Client: My target is a DUF2513 domain-containing protein from Priestia: MERNMDLIREILIYVKDEADDLHAFTIDMEEYEENSIEYNTRLLGKEGYLEGRFNGDRCTVHALTWKGHDFLDNAMNNNIWNKTKQIVKEKGGSVSFAILTDLVKQVALSHFNIK
The starting antibody Fv, numbered sequentially along each chain, is: VH: QVQLVQSGAEVKKPGSSVKVSCKASGGKFLEEYLGWVRQAPGQGLEWVGSVYPLKDKTNYARKFQGRVTITADKSSNIAYMELTSLRFEDTAVYYCARIAQFVSDDRPDFDFSAMDVWGQGTTVTVSS VL: QSALTQPPSASGSPGQSVTISCTGTYNDNEDYDGVSWYQQHAGKVPKLMIFEDSKRPSGVPDRFSGSKSGNTASLTVSGLQAEDEADYYCSSYDTDLREYVFGGGTKLTVL

Predicted complex (target, then binder):
């Protein structure tokens, strides 16, 4: 299984929309294979974007972390996201999560004409 | 202290609908999760669904999906559970309950929940 | 249909201890939502006795204790009294179905 940038964003959106401040839940998206969802969810959890349990057969999630919210606030804008993906593709098609977070932030700053 | 007071008993015909009310007094109703649980005569407890008024979120048990609607009126502090297309097997006592959030010192990234305050129940009888 | 299995009945004499089991609280994550226990006297509303496997709400006597090991939760009633005669239900939240699940209930008889 491999990291999928669009699936990563979709997982974060899913958790934001489904979180109820109380319950943990599993992620189910018809558009993606279960194994791909679990792999990318586990990566997001290990990188500190999600609160939940990531060590079992199925990941369970109950919230975005502060880091997850900050990332998603920029990544939800399609112009920012598409530009970010284009830059990643031009730079060899893969970056670390730390670099991805910084890149999304830099693209957002440029998009809003800040700095 | 939170108290939950429910509407009175109902006798309904098959195919009709029932709407049960649950009025919360005391506490912060807008911040309360409210759940609905039913109990058929001589049977156990069965989950129906919930509402979280603050974020306008509802959840329905799969068994009742498409037949149940749970709402909350924030201005009156009343939650409602409406069940449509009633059947004889829907005869039960319907309870509303507060789903309380408990902070865990053992698990600071994860809260626990349970139904700590219950209404008195509303008997719904489906009979021809 | 309940995913939590309880014995249909249990009994004990005054002063004894009785343990009620609740099996099927399976998890692929060890840290999911805990098991709760509810007491219901005949004709009365349920009352929360235990939450988070073993914690008691204010006002519940410490002779009611809970535990969980593997896929089995247990409610123990020590120093059994006549007023403990009631139905007892375990409950847990199913993270896949996003529903609360109740055991079938155990009728506790005090002999």
């Amino acid at each position: 299984m491999e990291r999928n940038m669009d699936l990563i964003r979709e997982i974060l959106i899913y958790v934001k929309d489904e979180a109820d401040d109380l319950h943990a839940f599993t992620i189910d998206m018809e558009e993606y294979e279960e194994n791909s969802i679990e792999y990318n969810t586990r990566l997001l959890g290990k990188e500190g974007y999600l609160e939940g349990r990531f060590n079992g057969d199925r990941c369970t999630v109950h919230a975005l972390t502060w880091k997850g919210h900050d990332f998603l606030d920029n990544a939800m804008n399609n112009n920012i996201w598409n530009k970010t993906k284009q830059i990643v593709k031009e730079k060899g098609g893969s970056v670390s999560f730390a670099i991805l977070t910084d890149l999304v932030k830099q693209v957002a700053l440029s998009h809003f004409n800040i700095k | 202290q939170v108290q939950l007071v429910q509407s009175g008993a109902e006798v309904k015909k098959p195919g009709s609908s029932v709407k049960v009310s649950c009025k919360a007094s005391g506490g912060k109703f807008l911040e309360e999760y409210l759940g609905w649980v039913r109990q058929a005569p001589g049977q156990g407890l069965e989950w129906v669904g919930s509402v979280y008024p603050l974020k306008d979120k509802t959840n329905y048990a799969r068994k009742f999906q498409g037949r149940v609607t749970i709402t909350a009126d924030k201005s009156s502090n009343i939650a409602y559970m409406e069940l449509t297309s009633l059947r004889f097997e829907d005869t039960a006592v319907y309870y509303c309950a507060r789903i309380a959030q408990f902070v865990s010192d053992d698990r600071p990234d994860f809260d626990f929940s349970a139904m700590d305050v219950w209404g008195q129940g509303t008997t719904v009888t489906v009979s021809s | 249909q309940s995913a939590l299995t309880q014995p249909p009945s249990a009994s004990g004499s005054p002063g004894q201890s009785v343990t009620i089991s609740c099996t099927g609280t399976y998890n692929d994550n060890e840290d999911y939502d805990g098991v709760s226990w509810y007491q219901q006297h005949a004709g009365k509303v349920p009352k929360l006795m235990i939450f988070e496997d073993s914690k008691r709400p204010s006002g519940v006597p410490d002779r009611f204790s809970g535990s969980k090991s593997g896929n089995t939760a247990s409610l123990t009633v020590s120093g059994l009294q006549a007023e403990d005669e009631a139905d007892y239900y375990c409950s847990s939240y199913d993270t896949d179905l996003r529903e609360y699940v109740f055991g079938g209930g155990t009728k506790l008889t005090v002999l």

Consultant: Every structure and outcome here is a model's prediction, with no laboratory measurement behind it.

Client: What happens with heavy I99E and D109E in CDR-H3, plus light D28N in CDR-L1?

Consultant: Predicted binding is greatly reduced. In the parent, heavy Ile99 rests against target Leu22, heavy Asp109 pairs with target Arg53, and light Asp28 touches target Asp57. The variant has no reliable pose, but a charge beside leucine is a plausible liability.

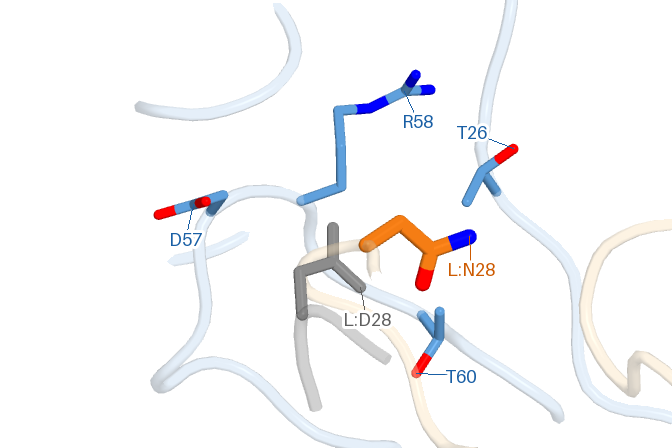
Light D28N overlaid on the parent's pose near target Asp57 and Arg58, with the old side chain gray, the new orange and target residues blue. Each close-up shows one of several predicted models, with close polar atoms joined by dashes; the description keeps to bonds found in a majority of the models.

Client: And heavy Y33H in CDR-H1, heavy Q101E and light E30D?

Consultant: They are predicted to be helpful, and this variant becomes the parent. Heavy His33 keeps the tyrosine's hydrogen bond to the target's Asp20 backbone and its contact with Leu22. Heavy Glu101 still touches Leu22 but loses a bond to the target's Asp21 backbone, while light 30 makes no lasting contact. These contacts don't explain the gain.

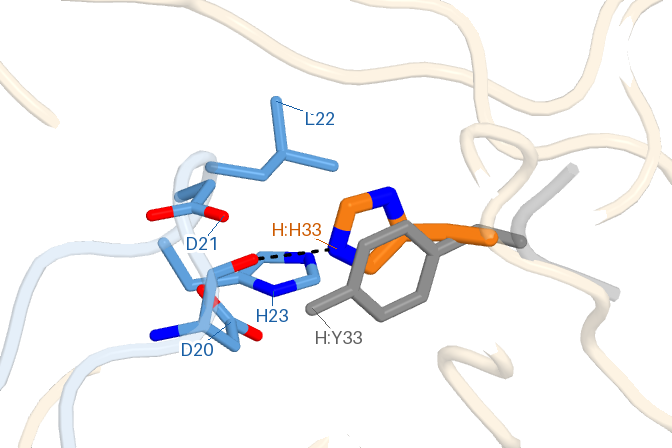
Heavy Y33H beside target Asp20 and Leu22.

Client: What about heavy F110Y with light T95N in CDR-L3?

Consultant: Predicted binding is unchanged, so the parent stays. Heavy Tyr110 still lies against target Arg53 and adds Gly52. Light Asn95 trades target Phe25 for Thr60 and bonds to the Ala24 backbone. Its backbone pairing with target Thr26, which needs no particular side chain, survives.

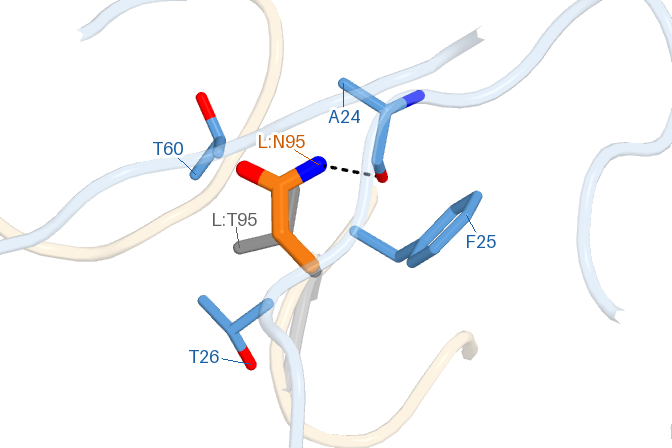
Light T95N among target Ala24, Phe25, Thr26 and Thr60.

Client: Suppose heavy Y52D and K55R in CDR-H2 join heavy S113N?

Consultant: That variant is far less likely to bind, by the model, and has no dependable pose. In the parent, heavy Tyr52 hydrogen-bonds to target Asp21, heavy Lys55 forms a salt bridge with it, and heavy Ser113 touches target Leu22. An aspartate facing this acidic loop may be repelled, though no mutation is isolated.

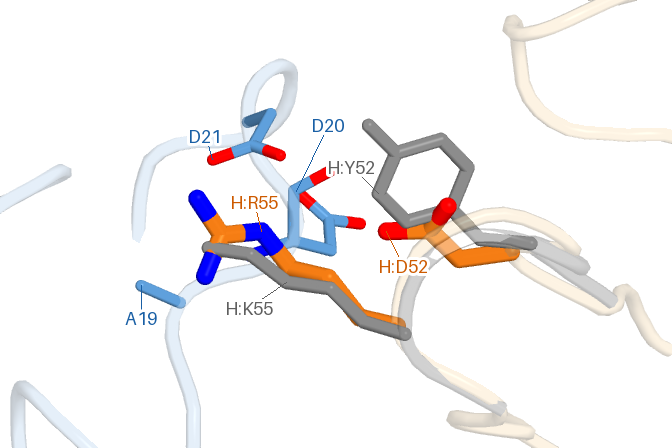
Heavy Y52D and K55R overlaid on the parent's pose near target Asp20 and Asp21.

Client: How do heavy F112Y and S113P in CDR-H3 fare?

Consultant: Predicted binding is improved, giving a new parent. Heavy Pro113 lies against target Leu22 and His23, whereas serine reached only Leu22. Its nonpolar ring may fit better and stiffen the loop. Heavy 112 has no stable contact either way, but could contribute indirectly.

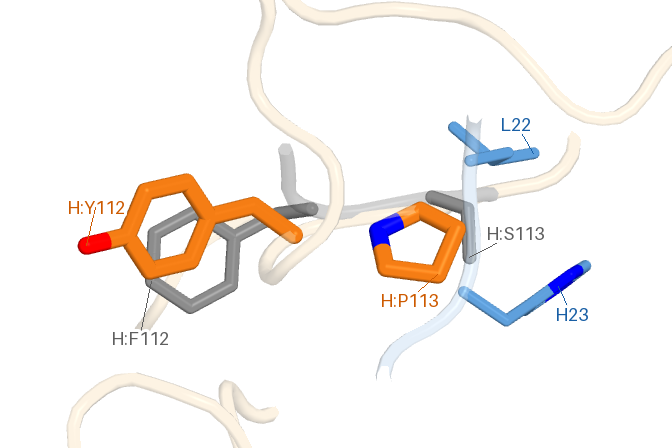
Heavy S113P and F112Y near target Leu22 and His23.

Client: And heavy F110W with light Y32T and R98H?

Consultant: The set is predicted to be harmful. Light Arg98, in CDR-L3, bonds to target Tyr14 and forms a salt bridge with Glu18. The shorter, mostly neutral histidine loses both, though it still hydrogen-bonds to Glu18. Light Thr32 gives up the tyrosine's contact with target Ala24 and only grazes Arg53. Heavy Trp110 adds contact with Arg53, apparently without compensating.

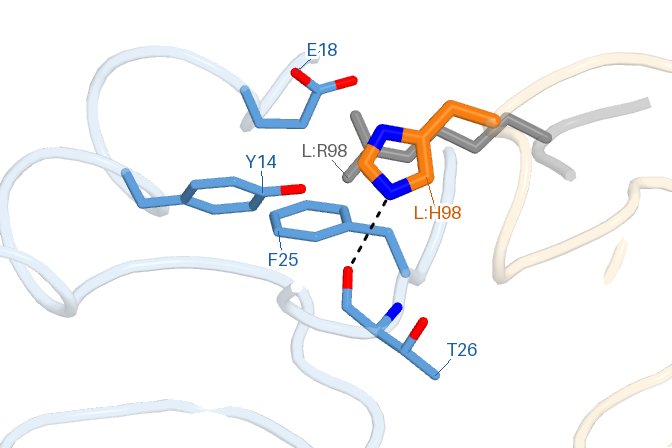
Light R98H beside target Tyr14, Glu18, Phe25 and Thr26.

Client: What of heavy A100G and D111G with light D28N?

Consultant: This variant is more likely to bind, by the model, and becomes the parent. Before and after, heavy 100 only brushes target Leu22 and the other two make no persistent contact, so contacts offer no explanation. The glycines may let CDR-H3 settle differently, or shedding two negative charges may suit the acidic target loop.

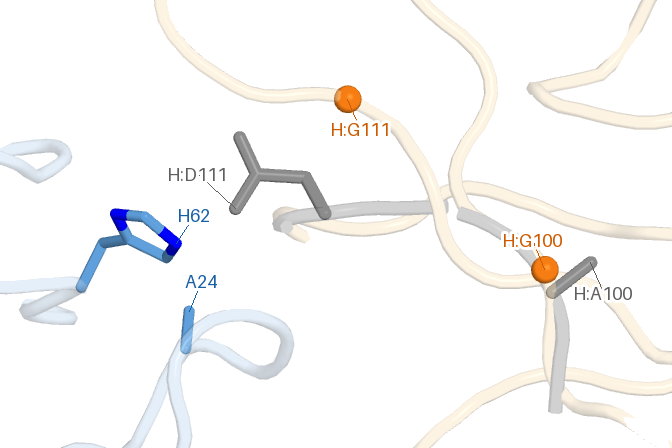
Heavy A100G and D111G with target Ala24 and His62.

Client: What if heavy I99E is paired with heavy F110P?

Consultant: Predicted binding is sharply reduced, with no trustworthy pose. The pair removes hydrophobic isoleucine from target Leu22 and an aromatic ring from target His62. Either could matter, and proline may also distort CDR-H3.

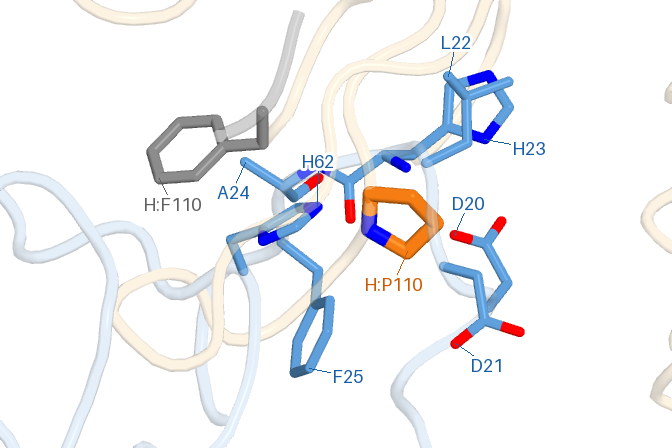
Heavy F110P overlaid on the parent's pose near target His62 and residues Asp20 to Phe25.

Client: And heavy I99E with heavy V103E and light V35L?

Consultant: They are predicted to be very harmful, again leaving no reliable pose. Of the three parent residues, only heavy Ile99 consistently touches the target, at Leu22. All three variants carrying I99E fare badly, which suggests this position needs a nonpolar side chain, although it never changes alone.

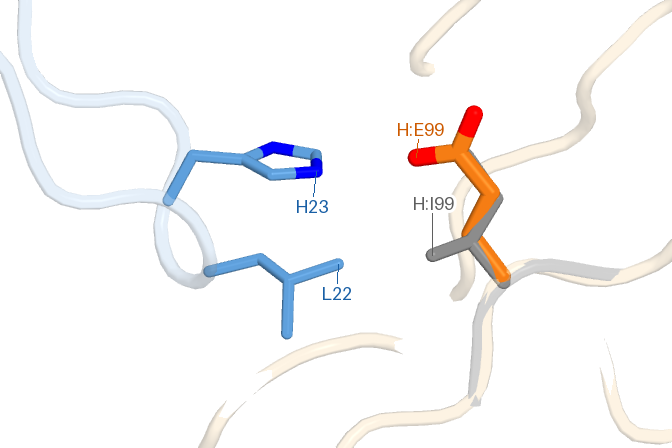
Heavy I99E overlaid on the parent's pose beside target Leu22 and His23.

Client: How about heavy K55Y and E101L with light Y93L?

Consultant: By the model, this variant is much less likely to bind, and its placement is uncertain. Tyrosine cannot replace heavy Lys55's salt bridge to target Asp21, and light 93, in CDR-L3, loses the ring that meets target His23. Heavy 101 borders target Leu22, where leucine seems reasonable, but the effects can't be separated.

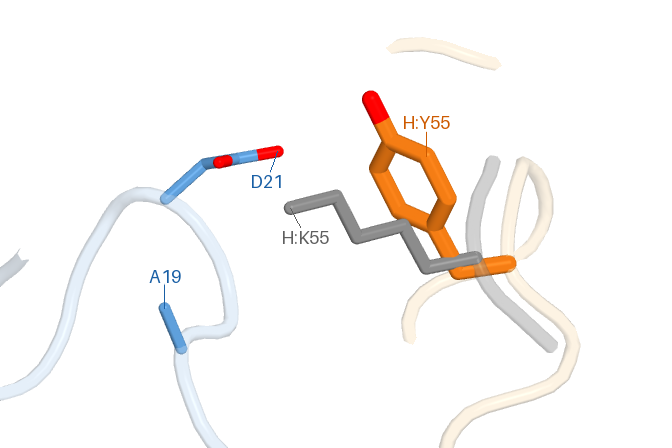
Heavy K55Y overlaid on the parent's pose near target Ala19 and Asp21.

Client: What do light D96P and Y100F do in CDR-L3?

Consultant: Predicted binding is heavily reduced. Light Pro96 loses the aspartate's hydrogen bond to target Thr26 and its salt bridge with Arg58, and neighbouring light Thr95 loses its backbone pairing with Thr26. Light Phe100, lacking a hydroxyl, no longer bonds to target His23 and scarcely reaches it. New contacts elsewhere apparently can't offset this.

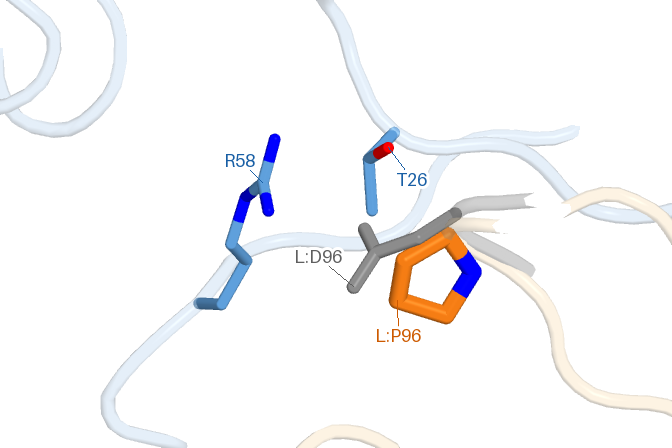
Light D96P beside target Thr26 and Arg58.

Client: And heavy G100E with E101R?

Consultant: They are predicted to be harmless, and the parent stays. Heavy 100 still only skims target Leu22, and heavy Arg101 leans on it as glutamate did. That contact probably uses the side chain's carbon stem, whatever the charge at its tip.

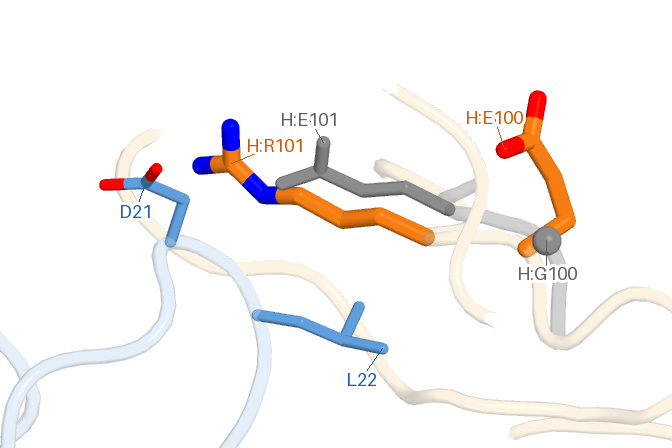
Heavy E101R and G100E near target Asp21 and Leu22.

Client: What about light Y32I and D33E in CDR-L1, plus light D96S?

Consultant: Predicted binding is essentially unchanged. Light Ile32 loses the tyrosine's contacts with target Ala24, Gly52, Arg53 and His62, but light Glu33 gains a salt bridge to Arg53, perhaps compensating. Light Ser96 keeps the hydrogen bond to target Thr26 without the Arg58 salt bridge, so that bridge looks dispensable here.

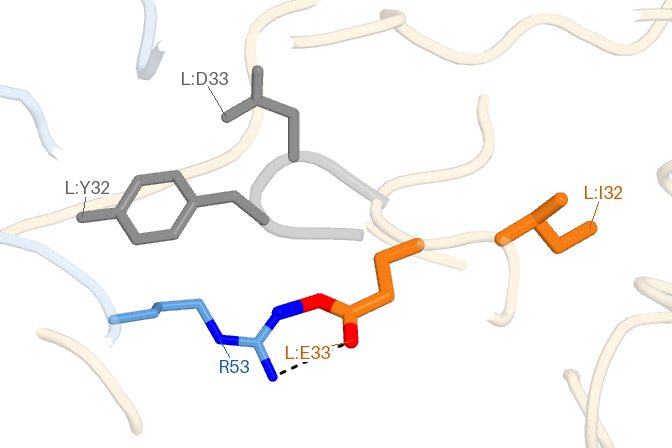
Light Y32I and D33E near target Arg53, with the parent overlaid on the variant's pose.

Client: And light D33E with light N29T?

Consultant: The model finds this variant about as likely to bind as the parent. Light 29 loses a faint contact with target Arg53, and light Glu33 merely brushes Ala24 and Arg53. Its salt bridge may therefore depend on room left by replacing light Tyr32.

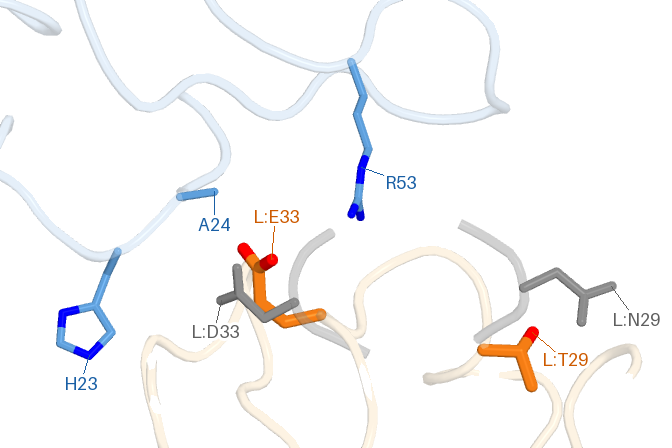
Light D33E and N29T near target His23, Ala24 and Arg53.

Client: How does heavy G100N do with light T95F and R98H?

Consultant: Predicted binding is reduced. Light Phe95 keeps the threonine's contacts, and heavy Asn100 loses only a marginal one with target Leu22. Light His98 again gives up the bond to target Tyr14 and the salt bridge with Glu18, making it the likeliest cause.

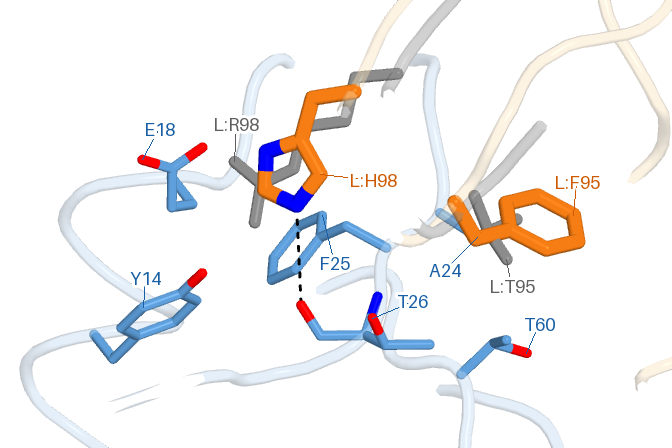
Light T95F and R98H near target Tyr14, Glu18, Phe25 and Thr26.

Client: What about heavy E101R with light Y32D?

Consultant: The pair is predicted to be harmless, without displacing the parent. Heavy Arg101 adds a hydrogen bond to the target's Asp21 backbone. Light Asp32 exchanges broad aromatic contact for a salt bridge with target Arg53 and a hydrogen bond to Thr60, seemingly an even trade.

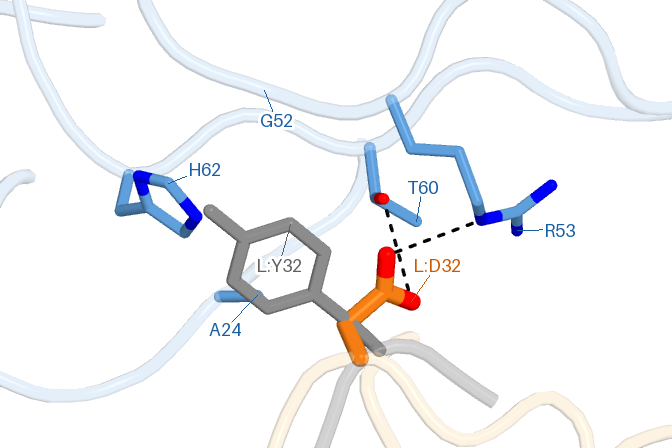
Light Y32D near target Ala24, Arg53, Thr60 and His62.

Client: And heavy F110Y with light Y93N and T95I?

Consultant: Predicted binding is drastically reduced, and no convincing pose emerges. Heavy F110Y was tolerated earlier, and light 95 has kept its backbone pairing with target Thr26 as asparagine and phenylalanine. Suspicion falls on losing light Tyr93's ring against target His23, as with Y93L, though neither variant isolates it.

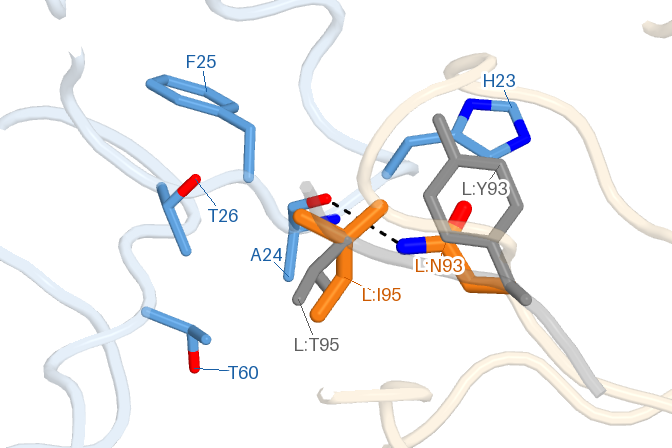
Light T95I and Y93N near target His23, Ala24, Phe25 and Thr26.

Client: Which design comes out best?

Consultant: The one carrying heavy Y33H, A100G, Q101E, D111G, F112Y and S113P with light D28N and E30D. Its predicted binding is much improved over the start, with moderate confidence in the interface. Its sequence is: VH: QVQLVQSGAEVKKPGSSVKVSCKASGGKFLEEHLGWVRQAPGQGLEWVGSVYPLKDKTNYARKFQGRVTITADKSSNIAYMELTSLRFEDTAVYYCARIGEFVSDDRPDFGYPAMDVWGQGTTVTVSS VL: QSALTQPPSASGSPGQSVTISCTGTYNNNDDYDGVSWYQQHAGKVPKLMIFEDSKRPSGVPDRFSGSKSGNTASLTVSGLQAEDEADYYCSSYDTDLREYVFGGGTKLTVL

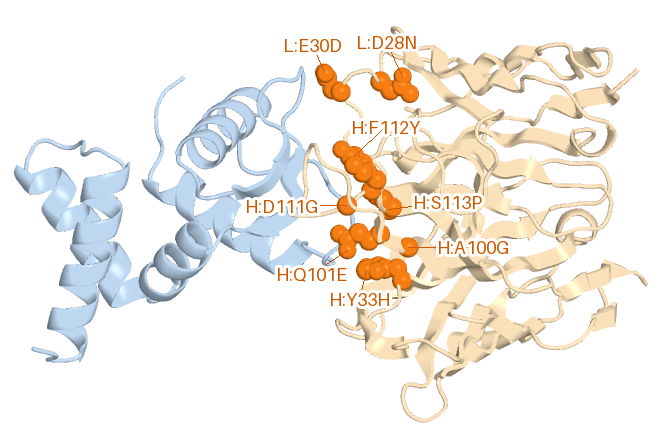
The final complex, with the target pale blue, the binder pale orange and mutated side chains as orange spheres.

Client: So what does this target want from a binder?

Consultant: The predictions favor a close grip on its Asp20 to Thr26 stretch. Around target Leu22, that means nonpolar heavy Ile99 and Pro113. Target Asp21 suits a hydrogen-bond donor and a positive charge, heavy Tyr52 and Lys55, while target His23 suits the tyrosines at light 93 and 100. Light Arg98 has the reach and charge for target Tyr14 and Glu18. Light 95 pairs its backbone with target Thr26, helped by a hydrogen-bonding side chain at light 96. Heavy 110 appears to suit an aromatic ring, while heavy 100 and 101 and light 32 are more forgiving.

Since the mutations come in groups, the cautions are inferences: avoid acids at heavy 52 and 99, histidine at light 98, losing the ring at light 93, and proline at light 96 or heavy 110.